Mutating a minibinder against the universal stress protein UspA

The target is the universal stress protein UspA from Exiguobacterium.

Target sequence: MESQYHTILVAVDGSKTADLAFEKAVKFSKLDHAKLVITHVIDIQTFANVRANKRFIDQNVTEYAQELLDRYEKRAREAGVETVELVIENGSPKTLIPKVIAPRVGAGLIVCGAVGMNAMERIMIGSVSENISRYAKCDIYIVRPKTLK

Starting binder sequence: DDPLAALRGFAGRVVRRLLSRPDILNDVKADVLRALGMEVEVDEDGRVHPIEYLQANPRRLRRRFERAEREGGVPASVVEAFERIMAEVEREQ

All structures and binding outcomes here are computed predictions, and none comes from an experiment.

Problem. In the starting binder, the first baseline, loop residue Arg8 lies against the target's Ser133 and the like-charged Arg134. Helical Arg70 has no steady target contact. How would Arg8Tyr/Arg70Gln change the binder's predicted engagement with the target?

Solution. It leaves engagement about the same, and the baseline stays. Removing a like charge might have helped, but the mutant cannot be placed reliably on the target, so its contacts explain nothing.

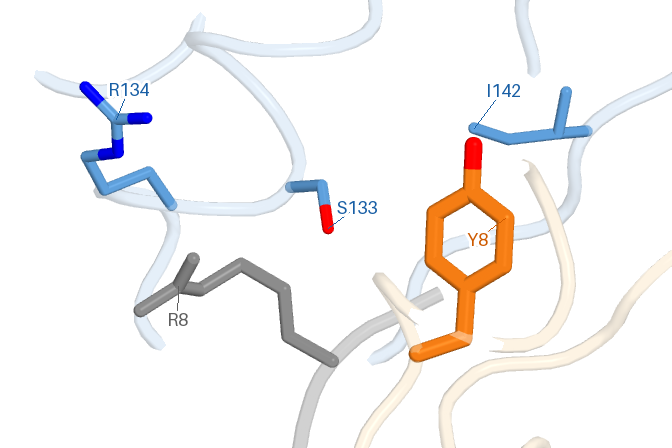
Arg8Tyr near target Ser133, Arg134 and Ile142, with the old side chain gray, the new one orange and target residues blue. In every panel, a dashed line is a polar contact in that particular model; the text follows the consensus of the predictions, so the two can differ.

Problem. The binder's Glu52, in its third strand, forms a salt bridge with target Lys24, hydrogen-bonds to Tyr141 and touches Val143. Would Glu52Ser be a stronger or a weaker candidate for binding?

Solution. Stronger, the prediction suggests, and it becomes the baseline. Serine keeps the target's Tyr141 and Val143 contacts, while the binder's Glu39 takes over the bridge to Lys24. A small, neutral side chain probably supplies the hydrogen bond without competing for that lysine.

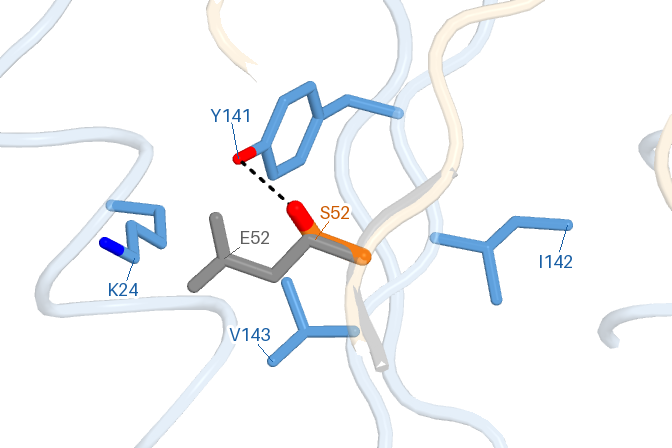
Glu52Ser with target Lys24, Tyr141 and Val143.

Problem. The binder's Asp1 makes no lasting target contact, while Leu54, in the third strand, rests on target Tyr141. How would Asp1Gly/Leu54Ser change the modelled interaction?

Solution. It would weaken it greatly, and the baseline stays. No dependable binding arrangement emerges. Losing nonpolar cover over the tyrosine ring is a plausible cause, though the mutations are not tested separately.

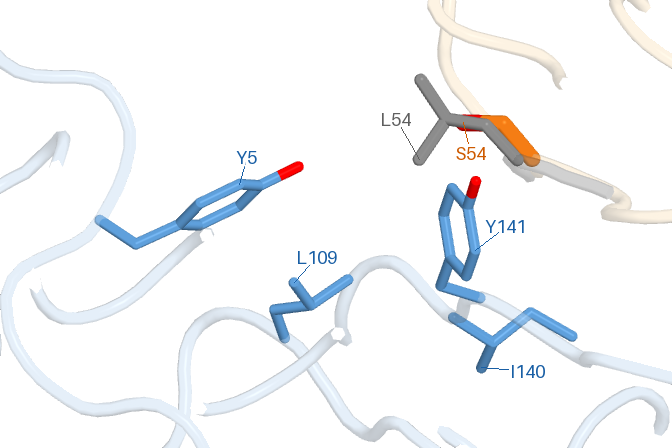
Leu54Ser with target Tyr5, Leu109 and Tyr141.

Problem. The binder's Gln55, also in the third strand, hydrogen-bonds to target Ser133, touches Ile140 and pairs with the Ile140 backbone. Is the interaction likely to be reinforced by Gln55Asp?

Solution. No, it is predicted to be left much as is, so Gln55 stays. Aspartate loses the bonds to target Ser133 but keeps the backbone pairing with Ile140. That pairing may matter more than the glutamine's polar tip.

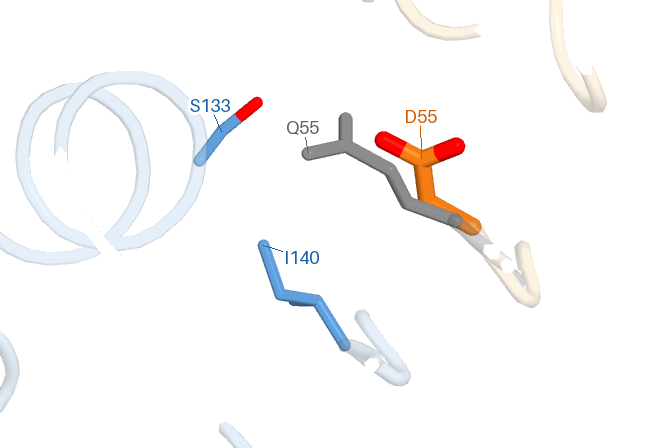
Gln55Asp with target Ser133 and Ile140.

Problem. The binder's Glu39, in its first strand, bridges to target Lys24. Arg63, in its third helix, touches target Ser3 and hydrogen-bonds to the Glu2 backbone. What is the predicted binding consequence of Glu39Asn/Arg63Gln?

Solution. Reduced binding, and neither mutation is kept. Asn39 offers target Lys24 a neutral hydrogen bond in place of a charge pair, and Gln63 still touches Ser3 but lets go of Glu2. Either loss could contribute.

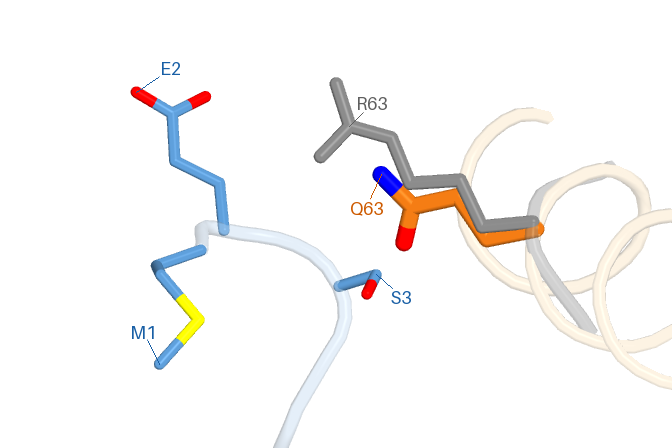
Arg63Gln with target Met1, Glu2 and Ser3.

Problem. The binder's loop residue Ala56 touches target Asp139. Arg67, in the third helix, bridges to target Asp32 and hydrogen-bonds to the Leu31 backbone. What is the expected affinity change for Ala56Met/Arg67Ala?

Solution. A predicted increase, and both mutations enter the baseline. Met56 still touches target Asp139. Ala67 has no steady contact, but the binder's Arg64 picks up the bridge to Asp32, and its Pro3 meets target Met124. A neighbouring arginine apparently covers the lost charge pair, though neither mutation can be credited alone.

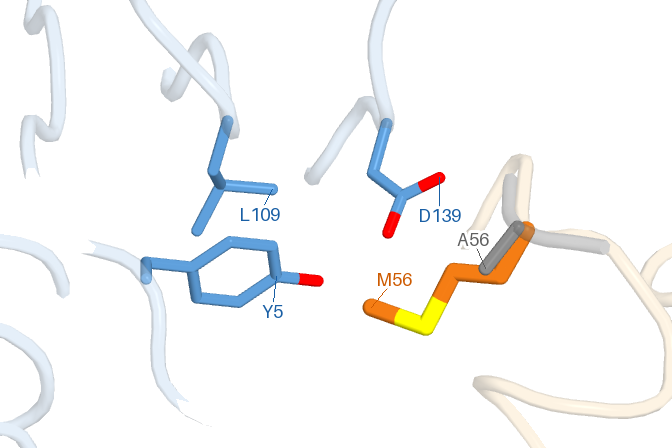
Ala56Met with target Tyr5, Leu109 and Asp139.

Problem. The binder's Glu41, in the first strand, bridges to target Arg144 and hydrogen-bonds to the Thr147 side chain and the backbone of Thr147 and Leu148. Binder Leu54 leans on target Tyr141. How would Glu41His/Leu54Phe change predicted engagement?

Solution. It weakens engagement, and the baseline holds. The binder shifts, and Phe54 reaches target Phe28 and Leu109 as well as Tyr141, but His41 holds nothing steadily. The added nonpolar contact seems not to repay the lost polar network.

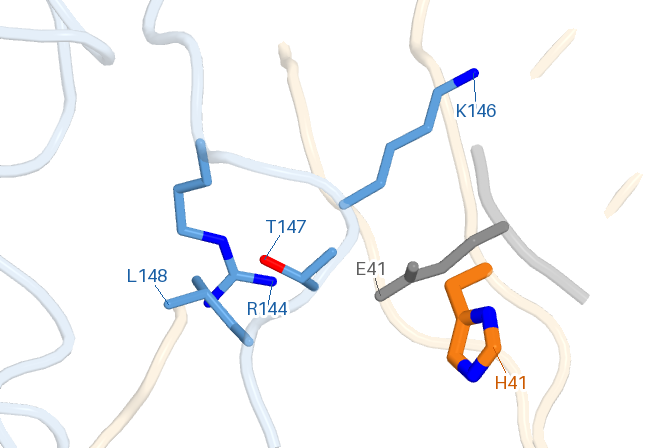
Glu41His with target Arg144, Lys146, Thr147 and Leu148.

Problem. The binder's His49, in its second strand, touches target Leu148. Helical Arg64 lies against target Tyr5 and bridges to Asp32. Would His49Leu/Arg64Met be a stronger or a weaker candidate?

Solution. Much weaker, as modelled, and it is dropped. The binder moves, leaving Leu49 only grazing target Thr147 and Met64 only grazing Phe28 and Leu31. With Arg67 already gone, removing Arg64 takes away the helix's bridge to target Asp32, which may explain part of the decline.

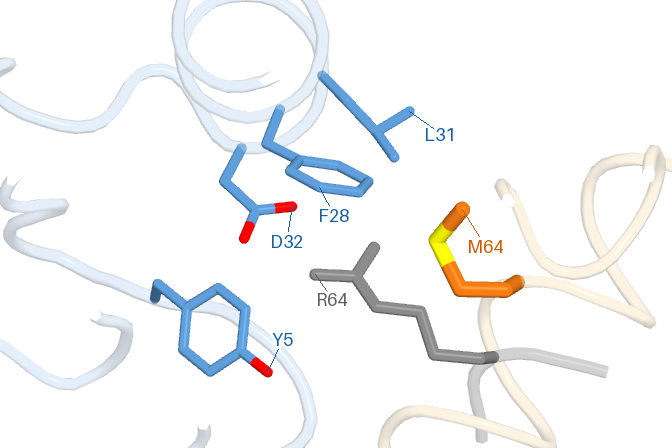
Arg64Met with target Tyr5, Phe28, Leu31 and Asp32.

Problem. The binder's Glu39 pairs with target Lys24, and its Gln55 contacts target Ser133 and Ile140. How would Glu39Lys/Gln55Met change the modelled interaction?

Solution. It would weaken it sharply, so the baseline stands. The mutant finds no convincing position on the target. A lysine facing target Lys24 would turn attraction into repulsion, a likely cause, but the part played by Met55 is unknown.

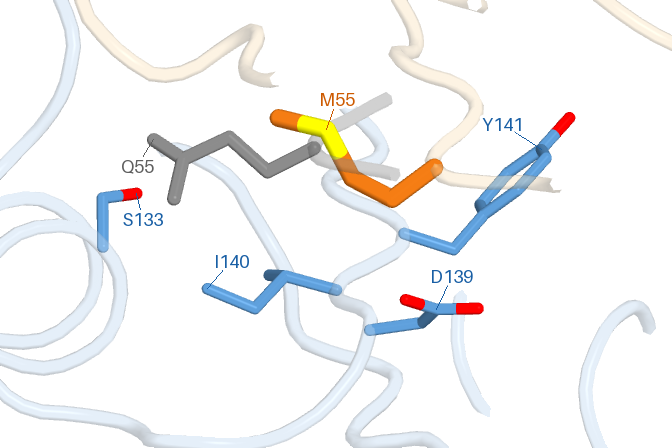
Gln55Met with target Ser133, Asp139, Ile140 and Tyr141.

Problem. The binder's loop residue Gly37 makes a backbone hydrogen bond to target Tyr141. Binder Gln55 hydrogen-bonds to the backbone of target Ser133 and lies along Ile140. Is the interaction likely to be reinforced by Gly37Tyr/Gln55Ile?

Solution. Yes, the prediction is for strong reinforcement, and this becomes the baseline. Tyr37 keeps the backbone bond, adds another to target Lys24, and lays its ring against Lys27 and Phe28. Ile55 gives up target Ser133 but retains both the pairing and the contact with Ile140. The ring covers surface that glycine cannot, and branched isoleucine suits a strand, so both may contribute.

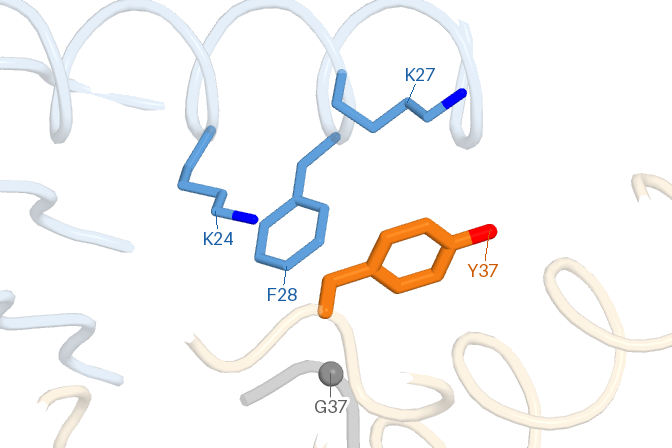
Gly37Tyr with target Lys24, Lys27 and Phe28.

Problem. The binder's Met56 now touches target Tyr5, and Arg59, in the third helix, touches target Ser3. What is the predicted binding consequence of Met56Gln/Arg59Gly?

Solution. Greatly reduced binding, with no trustworthy placement, and the baseline stays. Glutamine is a more polar neighbour for the target's tyrosine, and glycine tends to loosen a helix. Either effect might be responsible.

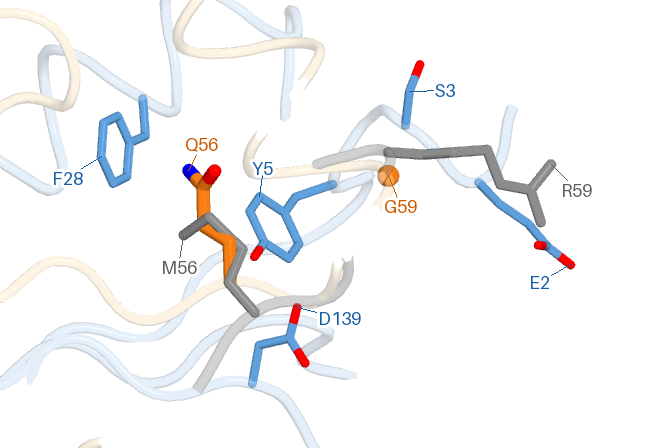
Met56Gln/Arg59Gly laid onto the baseline's pose, with target Ser3, Tyr5 and Asp139.

Problem. The binder's Glu39 now touches target Val143 as well as bridging to Lys24. What is the expected affinity change for Glu39Leu?

Solution. A large predicted decrease, so Glu39 stays. The complex cannot be modelled with confidence. Leucine could offer nonpolar contact but no charge, so this single mutation suggests that pairing with target Lys24 matters. That fits the earlier mutants carrying asparagine or lysine here.

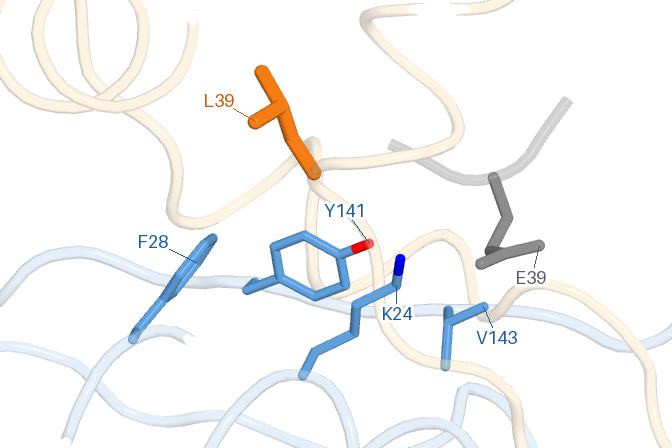
Glu39Leu laid onto the baseline's pose, with target Lys24, Tyr141 and Val143.

Problem. The binder's Ser52 touches and hydrogen-bonds to target Tyr141. How would Ser52Asp change predicted engagement?

Solution. It weakens engagement greatly, and serine is retained. Asp52 keeps the hydrogen bond and touches target Val143, but the binder's Glu39 loses its close fit against Lys24 and Val143 and gains a bridge to target Lys146. Like the original glutamate, an acid at position 52 appears to interfere with Glu39.

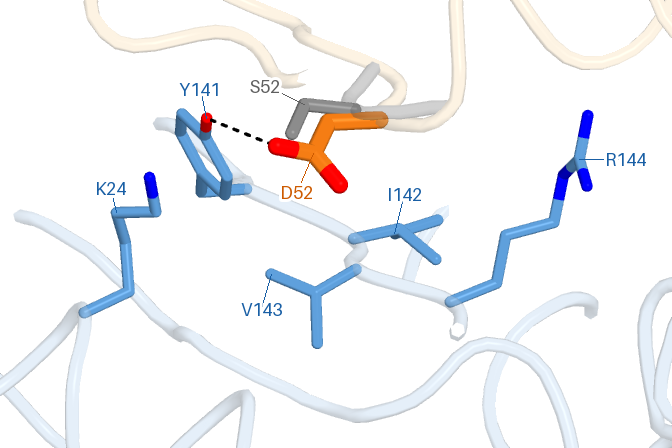
Ser52Asp with target Lys24, Tyr141 and Val143.

Problem. The binder's Pro50, in the second strand, only brushes target Arg144. Binder Arg63 now bridges to target Asp32, hydrogen-bonds to the Leu31 backbone and touches Ser3 and Gln4. Would Pro50Asn/Arg63Glu be a stronger or a weaker candidate?

Solution. Far weaker, by prediction, and the baseline is unchanged. Asn50 gains hydrogen bonds to target Arg144 and the Pro145 backbone, but Glu63 has no lasting contact. The binder shifts, and its Pro3 and Leu4 leave target Ile125. Reversing the charge opposite target Asp32 plausibly outweighs the new bonds.

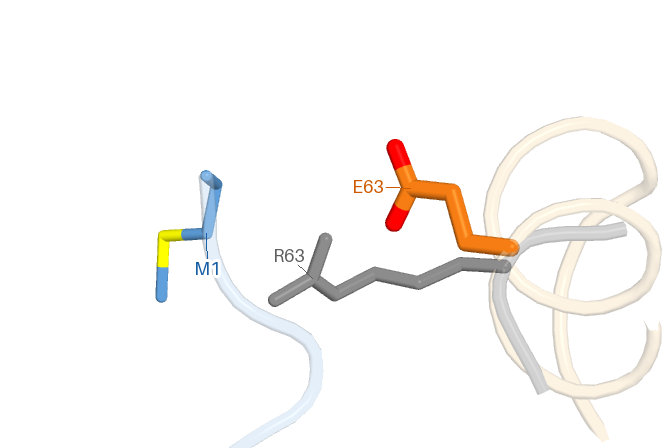
Arg63Glu with target Met1, the old binder laid onto the new pose.

Problem. The binder's Glu41 hydrogen-bonds to target Thr147 and Leu148 and lies against Lys146. Binder Arg59 touches target Ser3. How would Glu41Trp/Arg59Lys change the modelled interaction?

Solution. It would weaken it severely, and neither mutation is kept. Trp41 rests against target Lys146, Leu148 and Lys149 without hydrogen-bonding, and Lys59 scarcely reaches Ser3. Bulk is probably a poor substitute for a carboxylate that accepts bonds from the target's backbone, though Lys59 may share the blame.

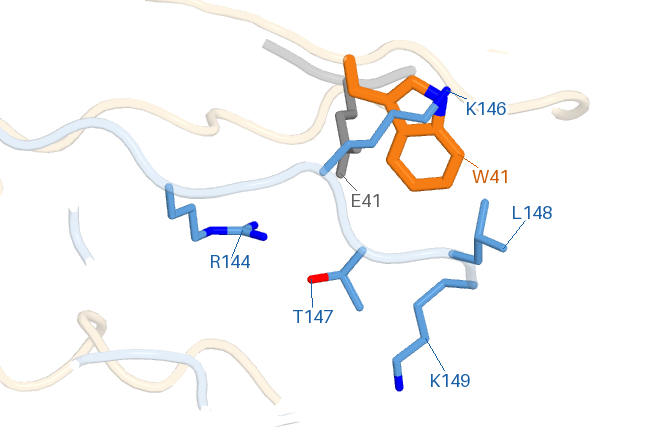
Glu41Trp with target Lys146, Thr147, Leu148 and Lys149.

Problem. The binder's loop residue Ile51 touches target Arg144 and pairs with its backbone, while binder Glu41 holds target Thr147 and Leu148. Is the interaction likely to be reinforced by Glu41His/Ile51Tyr?

Solution. No, it is predicted to be undermined, and the baseline stays. Tyr51 keeps the pairing, extends over target Pro145 and Lys146, and hydrogen-bonds to the Lys146 backbone. His41, however, only touches Lys146. Losing the glutamate's hydrogen bonds again seems the likelier cause, and Tyr51 alone remains untested.

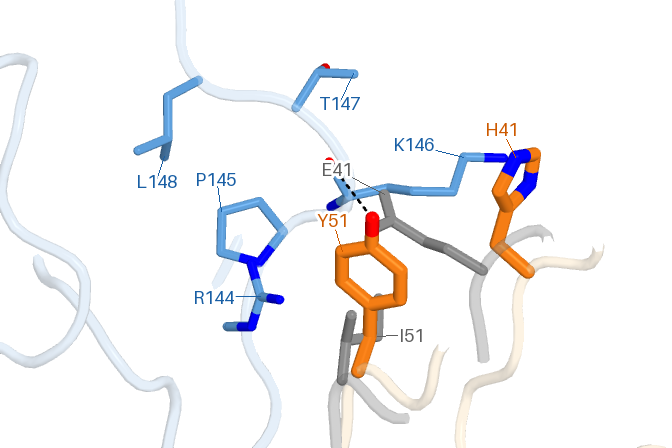
Glu41His/Ile51Tyr with target Arg144, Pro145, Lys146, Thr147 and Leu148.

The best design overall carries Gly37Tyr/Glu52Ser/Gln55Ile/Ala56Met/Arg67Ala. It is predicted to bind far better than the starting binder, and its interface is modelled with confidence.

Final binder sequence: DDPLAALRGFAGRVVRRLLSRPDILNDVKADVLRALYMEVEVDEDGRVHPISYLIMNPRRLRRRFEAAEREGGVPASVVEAFERIMAEVEREQ

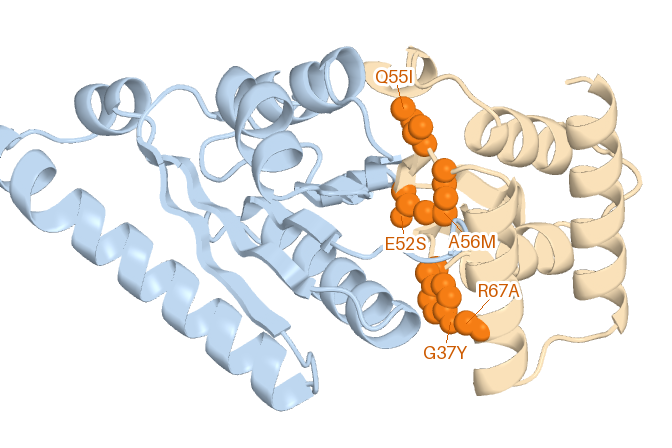
The whole final complex, with the target pale blue, the binder pale orange and the side chains that differ from the start as orange spheres.

The predictions favor a binder whose residues 51, 53 and 55 pair, backbone to backbone, with target Arg144, Ile142 and Ile140. Along that stretch they favor small, neutral Ser52 and nonpolar Leu54 against target Tyr141. Aromatic Tyr37 over target Lys27 and Phe28, branched Ile55 on Ile140, and Met56 beside Tyr5 also belong to the favored design, though each arrived with another mutation. The binder's Pro3 and Leu4 add nonpolar contact around target Ile125.

Around this core, the predictions favor an acid at binder position 39 for target Lys24, and glutamate at 41 for hydrogen bonds to target Thr147 and Leu148. They also favor arginines at 63 and 64 facing target Asp32, with Arg60 pairing with target Asp139 throughout the best design's modelled complex.

The clearest things to avoid, each shown by single mutations, are an acid at binder position 52 and leucine in place of Glu39. Paired mutations also warn against serine at 54, glycine at helical position 59, losing the positive charge at 63 or 64, and trading Glu41 for a ring, even when new contacts appear elsewhere.